# Fitting a nanobody to a DUF982 protein

Hydrophobic side chains, charged groups and exposed backbone lie close together on this DUF982 domain-containing protein from the Rhizobium/Agrobacterium group. A binder has to cover the greasy parts without stranding polar groups away from water. All structures and outcomes here are model predictions, untested by experiment.

The target: MMVVPGDWMYGLEVWLPGQAHPVDVKSTNEASALLAERWPVTFGPAFEYALATCAAVTEGQLPAEEARQALVEAAIAVGIVCTQRVQGAPAAPRL

The starting nanobody: QVQLVESGGGLVQAGDSLRLSCAASGRTYDKEHSGWFRQALGKEREFVAVINLSGDITYYTDSVKGRFTISRDNAKNTVYLQMNSLKPEDTAVYYCARFVYYYDRSTGRLNIYDYWGQGTQVTVSS

Computed backbone of the complex, before any changes:
């Protein structure tokens, strides 16, 4: 499988409202789809910035990490938890 | 760098209430969420509730909505889960967690750190 533009070095687990289990997001394309299709709001500066950043990454204008960071900031703005995928079980404290 | 200790679990009857506490110590951060998760025997860990630092945004998994309330007391650095109308299906080990979002200027990467307590058993008999 070819690497898709926007693939991230470290993926995210996004814990959407009402869901018991997270959605895995590993690329800018997946982030864009999540924002467009399943986000709890369709407005606000963090949401709008995240969509714009995903588009810019897809067009080759920004590094993929910028879209990952923008998605996390959009999540913080609305109280959505993001975790970094390490392995499937609750982890011991890292750091 | 953050230590979390849960308390308040136990054995109760269906319909009873319990209040879990999660006391935190160690370093503080300006971007964080706190939450409760649970794991029943033989099942994957599942999300229960989350609260942001200011306490004005909360979310719950659908199966507990209306029965459980997450809250926090920042003066005590403690997060609570009030569990009302408990059902046998709520039986699980409950873990508190803290999720810290930290921009590492040296790498240009956003790091996400999750800290977990040891867990406290809640058992609801019928």
């Amino acid at each position: 499988m070819m690497v898709v533009p926007g693939d991230w070095m470290y993926g995210l687990e996004v814990w959407l409202p009402g869901q018991a289990h997270p959605v895995d997001v590993k690329s800018t394309n997946e982030a864009s789809a999540l924002l467009a299709e399943r986000w709890p709001v369709t407005f606000g500066p963090a949401f709008e910035y995240a969509l714009a950043t995903c588009a810019a990454v897809t067009e080759g204008q920004l590094p993929a990490e910028e879209a990952r960071q923008a998605l996390v900031e959009a999540a913080i703005a609305v109280g959505i938890v993001c975790t970094q995928r390490v392995q499937g079980a609750p982890a011991a404290p890292r750091l | 760098q953050v230590q979390l200790v849960e308390s308040g679990g136990g054995l109760v009857q269906a319909g009873d209430s319990l209040r879990l506490s999660c006391a935190a110590s160690g370093r503080t951060y300006d971007k964080e969420h706190s939450g409760w998760f649970r794991q029943a025997l033989g099942k994957e860990r599942e999300f229960v509730a989350v609260i942001n630092l200011s306490g004005d945004i909360t979310y719950y998994t659908d199966s507990v909505k209306g029965r459980f309330t997450i809250s926090r007391d920042n003066a005590k650095n403690t997060v609570y889960l009030q569990m009302n109308s408990l059902k046998p299906e709520d039986t699980a080990v409950y873990y508190c967690a803290r999720f810290v979002y930290y921009y590492d200027r040296s790498t240009g990467r956003l790091n996400i750190y999750d800290y977990w307590g040891q867990g406290t058993q809640v058992t609801v008999s019928s």

Numbering runs sequentially along each chain, without an antibody scheme. Every edit is in the nanobody, and each mutant is compared with the parent sequence, the best design up to that point.

## 1. What do Tyr113Lys and Asp114Ile do together?

Neither Tyr113 nor Asp114, both in CDR3, steadily touches the target. Predicted affinity falls sharply, and no reliable pose emerges. The pair makes the loop more positive and might disturb its shape, but the two effects cannot be separated.

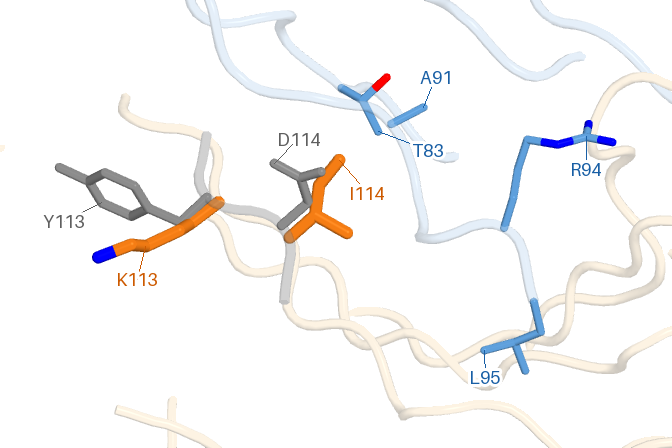
Tyr113Lys and Asp114Ile near target Thr83, Ala91, Arg94 and Leu95, with old side chains gray, new ones orange and target residues blue. The close-ups each come from a single predicted structure, whose polar contacts are dashed; the discussion ignores those that don't recur across predictions.

## 2. What about Asp114Leu alone?

This edit removes the same noncontacting acid. The mutant is a much poorer predicted binder. Leu114 also finds no steady partner, while Tyr59 loses its packing on target Val78, Arg109 leaves target Glu65, and Ile112 gains target Gln84. Aspartate may matter indirectly, by supporting CDR3's shape.

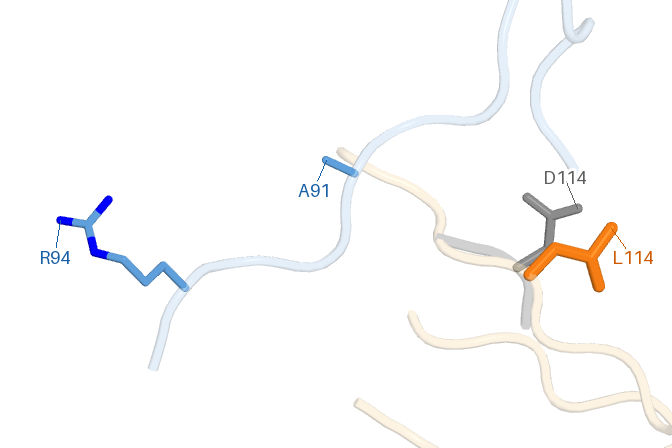
Asp114Leu with target Ala91 and Arg94.

## 3. How do Ile112Lys and Asp114Gly fare?

Ile112 in CDR3 rests on target strand residues Cys82 and Thr83, while Asp114 has no lasting contact. The mutant ranks far lower and cannot be placed confidently. Lysine may suit that packing poorly, though losing the aspartate could be enough by itself.

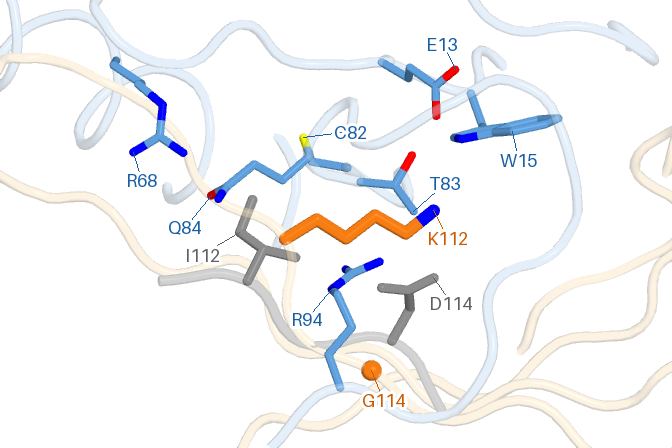
Ile112Lys and Asp114Gly, laid onto the parent's pose, with target residues including Cys82, Thr83 and Arg94.

## 4. What happens with Phe99Gln?

Phe99 in CDR3 lies against target Val81 and Thr83. The edit is predicted to diminish binding greatly, leaving no dependable pose. A flexible, polar amide probably cannot replace the ring's flat hydrophobic face.

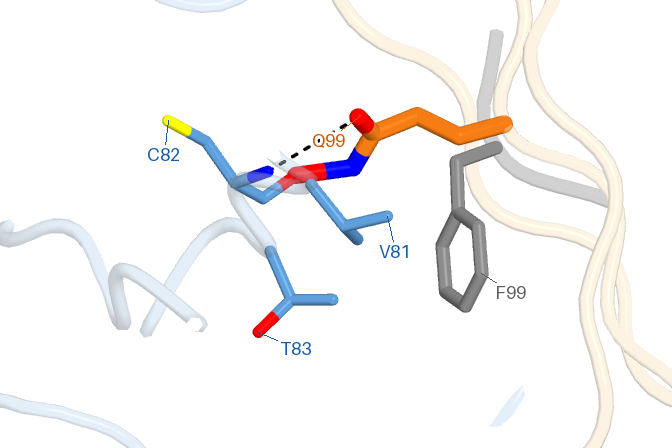
Phe99Gln with target Val81, Cys82 and Thr83.

## 5. What does Arg109Ser change?

Arg109 in CDR3 reaches target Met9, Tyr10 and Glu65. Predicted affinity stays about level. Serine only grazes target Glu65 and Gln69, suggesting that arginine's packing adds little. The parent sequence stays.

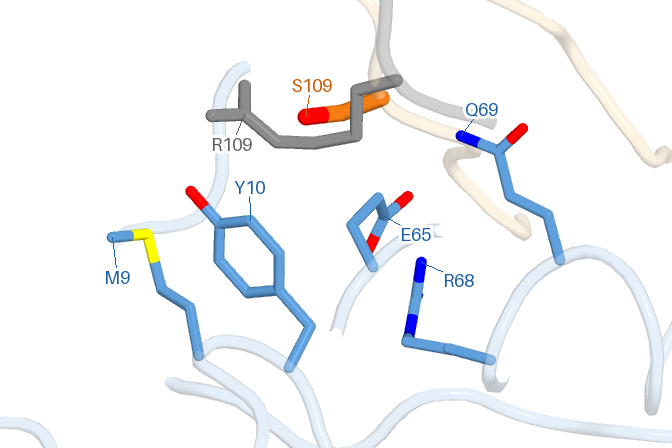
Arg109Ser with target Met9, Tyr10, Glu65, Arg68 and Gln69.

## 6. Where do Ile57Leu and Tyr113Glu lead?

Ile57 in CDR2 touches target Val78, and Tyr113 has no steady partner. The mutant is a better predicted binder and becomes the parent sequence.

Leu57 covers target Val78 and Gly79, while Glu113 makes no stable contact. Arg45 gains target Pro93 and Ile112 gains target Gln84, although CDR3 loses some contacts with target Glu65 and Gln69. Leucine's shape or glutamate's charge could be responsible, since neither is tried alone.

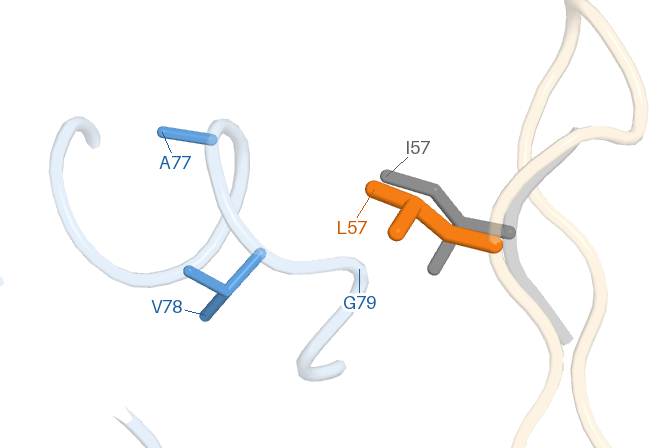
Ile57Leu with target Ala77, Val78 and Gly79.

## 7. How does Phe99Trp compare?

This edit enlarges the ring lying on target Val81 and Thr83. Predicted affinity falls steeply, with no convincing pose. Taken with the glutamine result, this suggests that the site needs both hydrophobicity and a particular size.

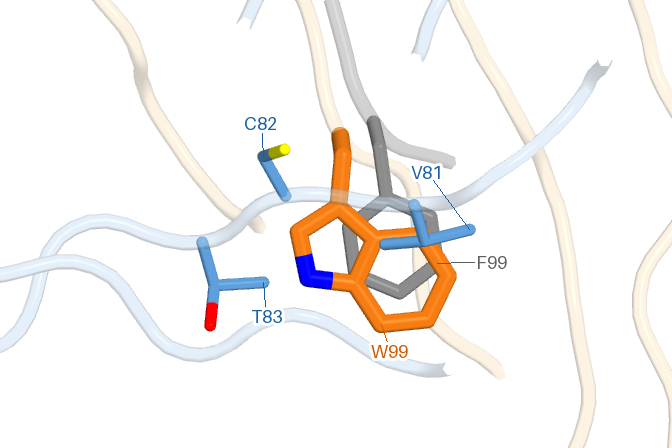
Phe99Trp with target Val81, Cys82 and Thr83.

## 8. What follows from Tyr59Asn?

Tyr59 in CDR2 contacts target Pro17, Val78 and Gly79, hydrogen bonding to the Val78 backbone. The edit is predicted to boost binding and is carried forward.

Asn59 still touches target Pro17 and bonds to the backbone of both Val78 and Gly79. Framework Thr61 gains a bond to the target's Gly18 backbone, and Tyr103 shifts its packing from target Glu73 to Gln69. A compact amide seems to suit the exposed backbone at this helix end, perhaps letting the framework settle closer.

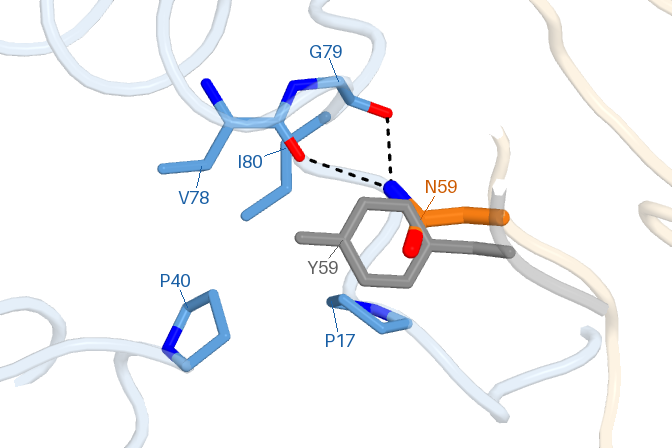
Tyr59Asn with target residues including Pro17, Val78 and Gly79.

## 9. What comes of Lys31Pro with Gly108Arg?

Lys31 in CDR1 forms a salt bridge with target Glu73, and Gly108 in CDR3 brushes target Gln69. The mutant ranks about the same and is not kept.

Pro31 has no steady contact, Arg108 skims target Glu65, and Tyr103 loses a hydrogen bond to target Glu73. The salt bridge may be dispensable, or new contacts may offset its loss, such as Leu110's backbone bond to target Glu65.

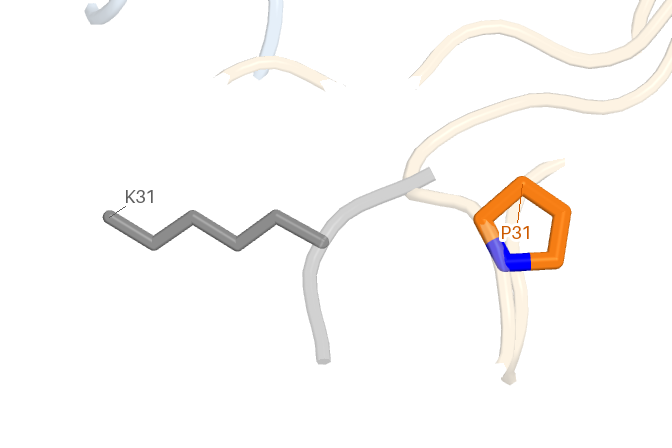
Lys31Pro, with the old binder laid onto the new pose and no target residue close enough to draw.

## 10. How do Asn59Val and Leu110Val perform?

Asn59 bonds to the target's Val78 and Gly79 backbone, while Leu110 in CDR3 sits on target helix residues Gln69 and Val72. This is a far poorer predicted binder, without a trustworthy pose. Valine lacks asparagine's hydrogen-bonding side chain and leucine's reach, so either edit could be the cause.

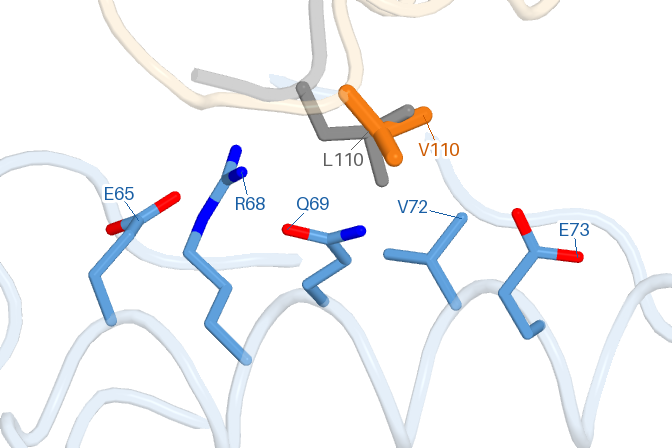
Leu110Val with target residues including Gln69 and Val72.

## 11. And Asn59Phe alone?

A ring replaces the amide that touches target Pro17 and bonds to the Val78 and Gly79 backbone. The mutant ranks much lower.

Phe59 packs against all of these residues but makes no hydrogen bond, and Thr61 and Asp62 lose their bonds to target Gly18. Phenylalanine is tyrosine without the hydroxyl, so polar contact with the backbone appears to matter more here than coverage.

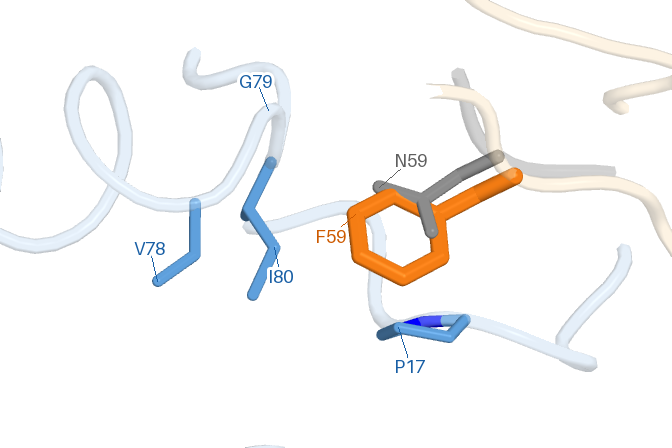
Asn59Phe with target Pro17, Val78, Gly79 and Ile80.

## 12. What difference does Ile112Met make?

Ile112 now leans on target Thr83 and Gln84. Predicted affinity hardly moves, so isoleucine remains. Methionine reaches target Leu12, Val72, Cys82 and Gln84, but its greater flexibility may cancel any benefit from the wider contact.

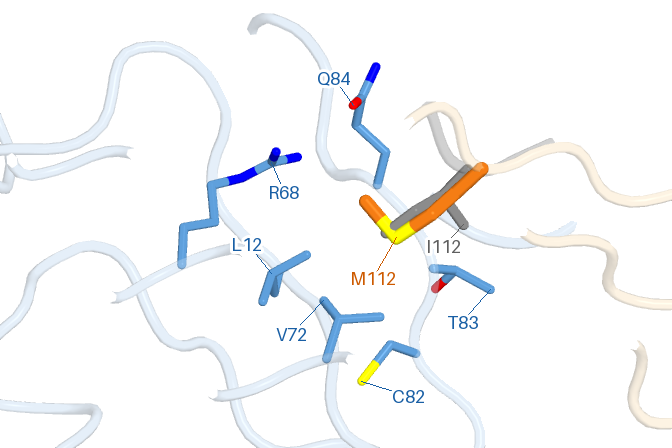
Ile112Met with target residues including Leu12, Val72, Cys82 and Gln84.

## 13. What is the effect of His33Leu?

His33 in CDR1 meets target Ile76, Gly79 and Val81. Predicted affinity rises, and the edit joins the parent sequence.

Leu33 keeps only target Gly79 and Val81, while Thr61 adds a bond to the target's Ala20 backbone. That bond also appears in mutants with no overall gain, so the likelier explanation is that leucine suits this greasy patch better than a polar ring does.

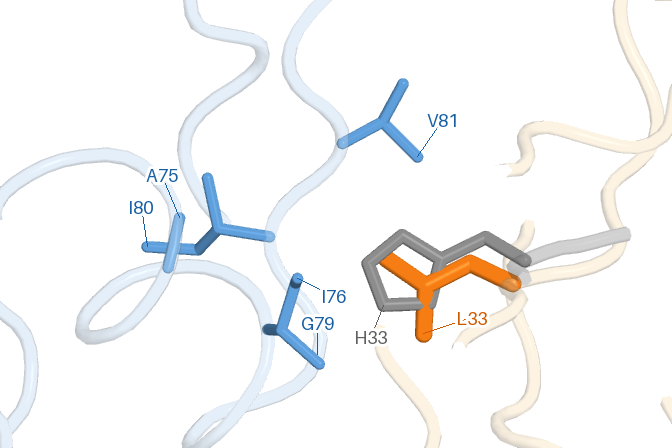
His33Leu with target residues including Ile76, Gly79 and Val81.

## 14. Where does Arg109Asn land?

By now, Arg109 only brushes target Gln69. The mutant is an equally good predicted binder and is not adopted. Like serine, asparagine makes glancing contact with target Glu65 and Gln69, consistent with a tolerant position at the interface edge.

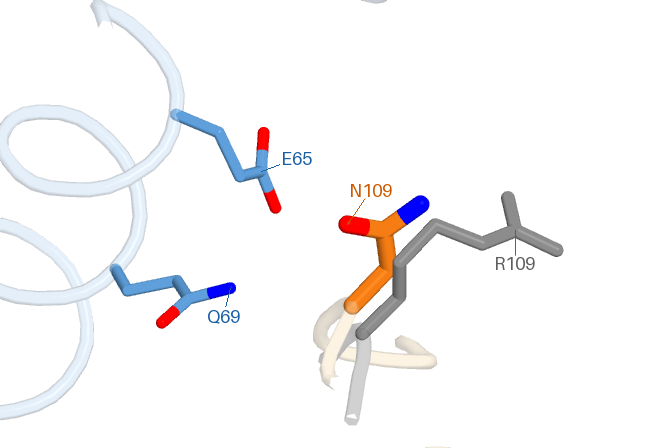
Arg109Asn with target Glu65 and Gln69.

## 15. What does Leu57Tyr bring?

Leu57 covers target Val78 and Gly79. The mutant ranks lower. Tyrosine keeps that packing and adds a bond to the target's Val78 backbone, but Thr61 loses its bond to target Ala20. The bulkier ring may nudge the neighboring framework out of position.

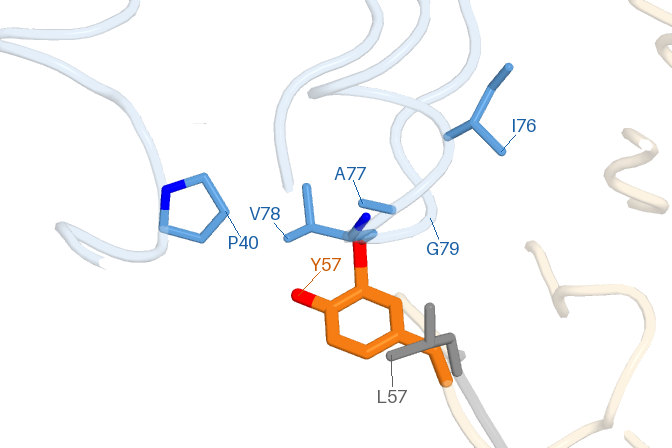
Leu57Tyr with target residues including Val78 and Gly79.

## 16. What happens with Leu33Lys and Gly108Ala?

Leu33 rests on target Gly79 and Val81, and Gly108 skims target Gln69. Together, the edits are predicted to diminish binding severely.

Lys33 contacts target Ile76, Gly79, Ile80 and Val81 and bonds to the Ile76 backbone, while Ala108 stays peripheral. Thr61 and Tyr103 lose hydrogen bonds to target Gly18 and Glu73, respectively. Burying a charge in a hydrophobic patch is a plausible cost, though alanine's share is unknown.

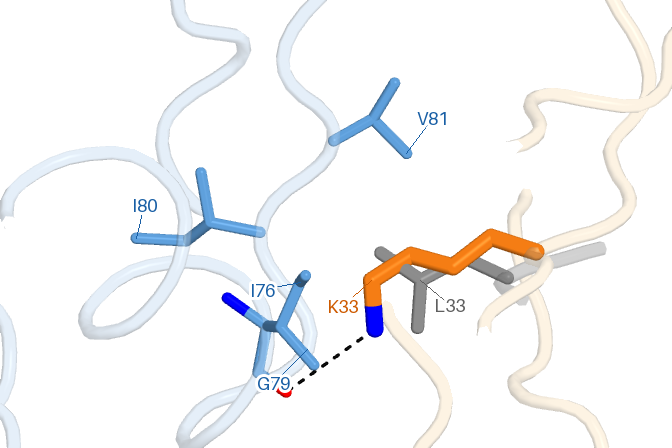
Leu33Lys with target Ile76, Gly79, Ile80 and Val81.

## What this target wants

The best design carries His33Leu, Ile57Leu, Tyr59Asn and Tyr113Glu. It is a far better predicted binder than the start, with a confidently modelled interface.

Its sequence: QVQLVESGGGLVQAGDSLRLSCAASGRTYDKELSGWFRQALGKEREFVAVINLSGDLTNYTDSVKGRFTISRDNAKNTVYLQMNSLKPEDTAVYYCARFVYYYDRSTGRLNIEDYWGQGTQVTVSS

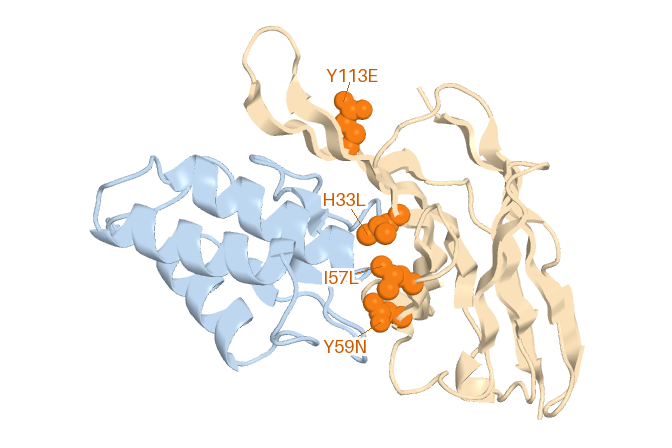
The final complex, with the target pale blue, the binder pale orange and side chains that differ from the start as orange spheres.

The predictions favor well-fitted hydrophobic side chains around target Val78, Gly79 and Val81: leucine at nanobody positions 33 and 57, and phenylalanine at 99. At 59 they favor a small polar side chain that bonds to the target's backbone.

In CDR3, Tyr101 and Leu110 cover the helix around target Val72, and isoleucine or methionine at 112 meets the adjacent strand. The framework also carries the interface, with Phe37 and Phe47 on target Trp15 and residues 60 to 62 bonding to the target's Gly18 loop. These framework residues and Tyr101 are never varied, so their roles rest on the modelled structure. Position 109 tolerates smaller polar residues.

The predictions argue against bulkier rings at 57 or 99, glutamine at 99, a purely hydrophobic residue at 59 and, less certainly, a charge at 33. They also favor keeping Asp114, even though it makes no steady contact with the target.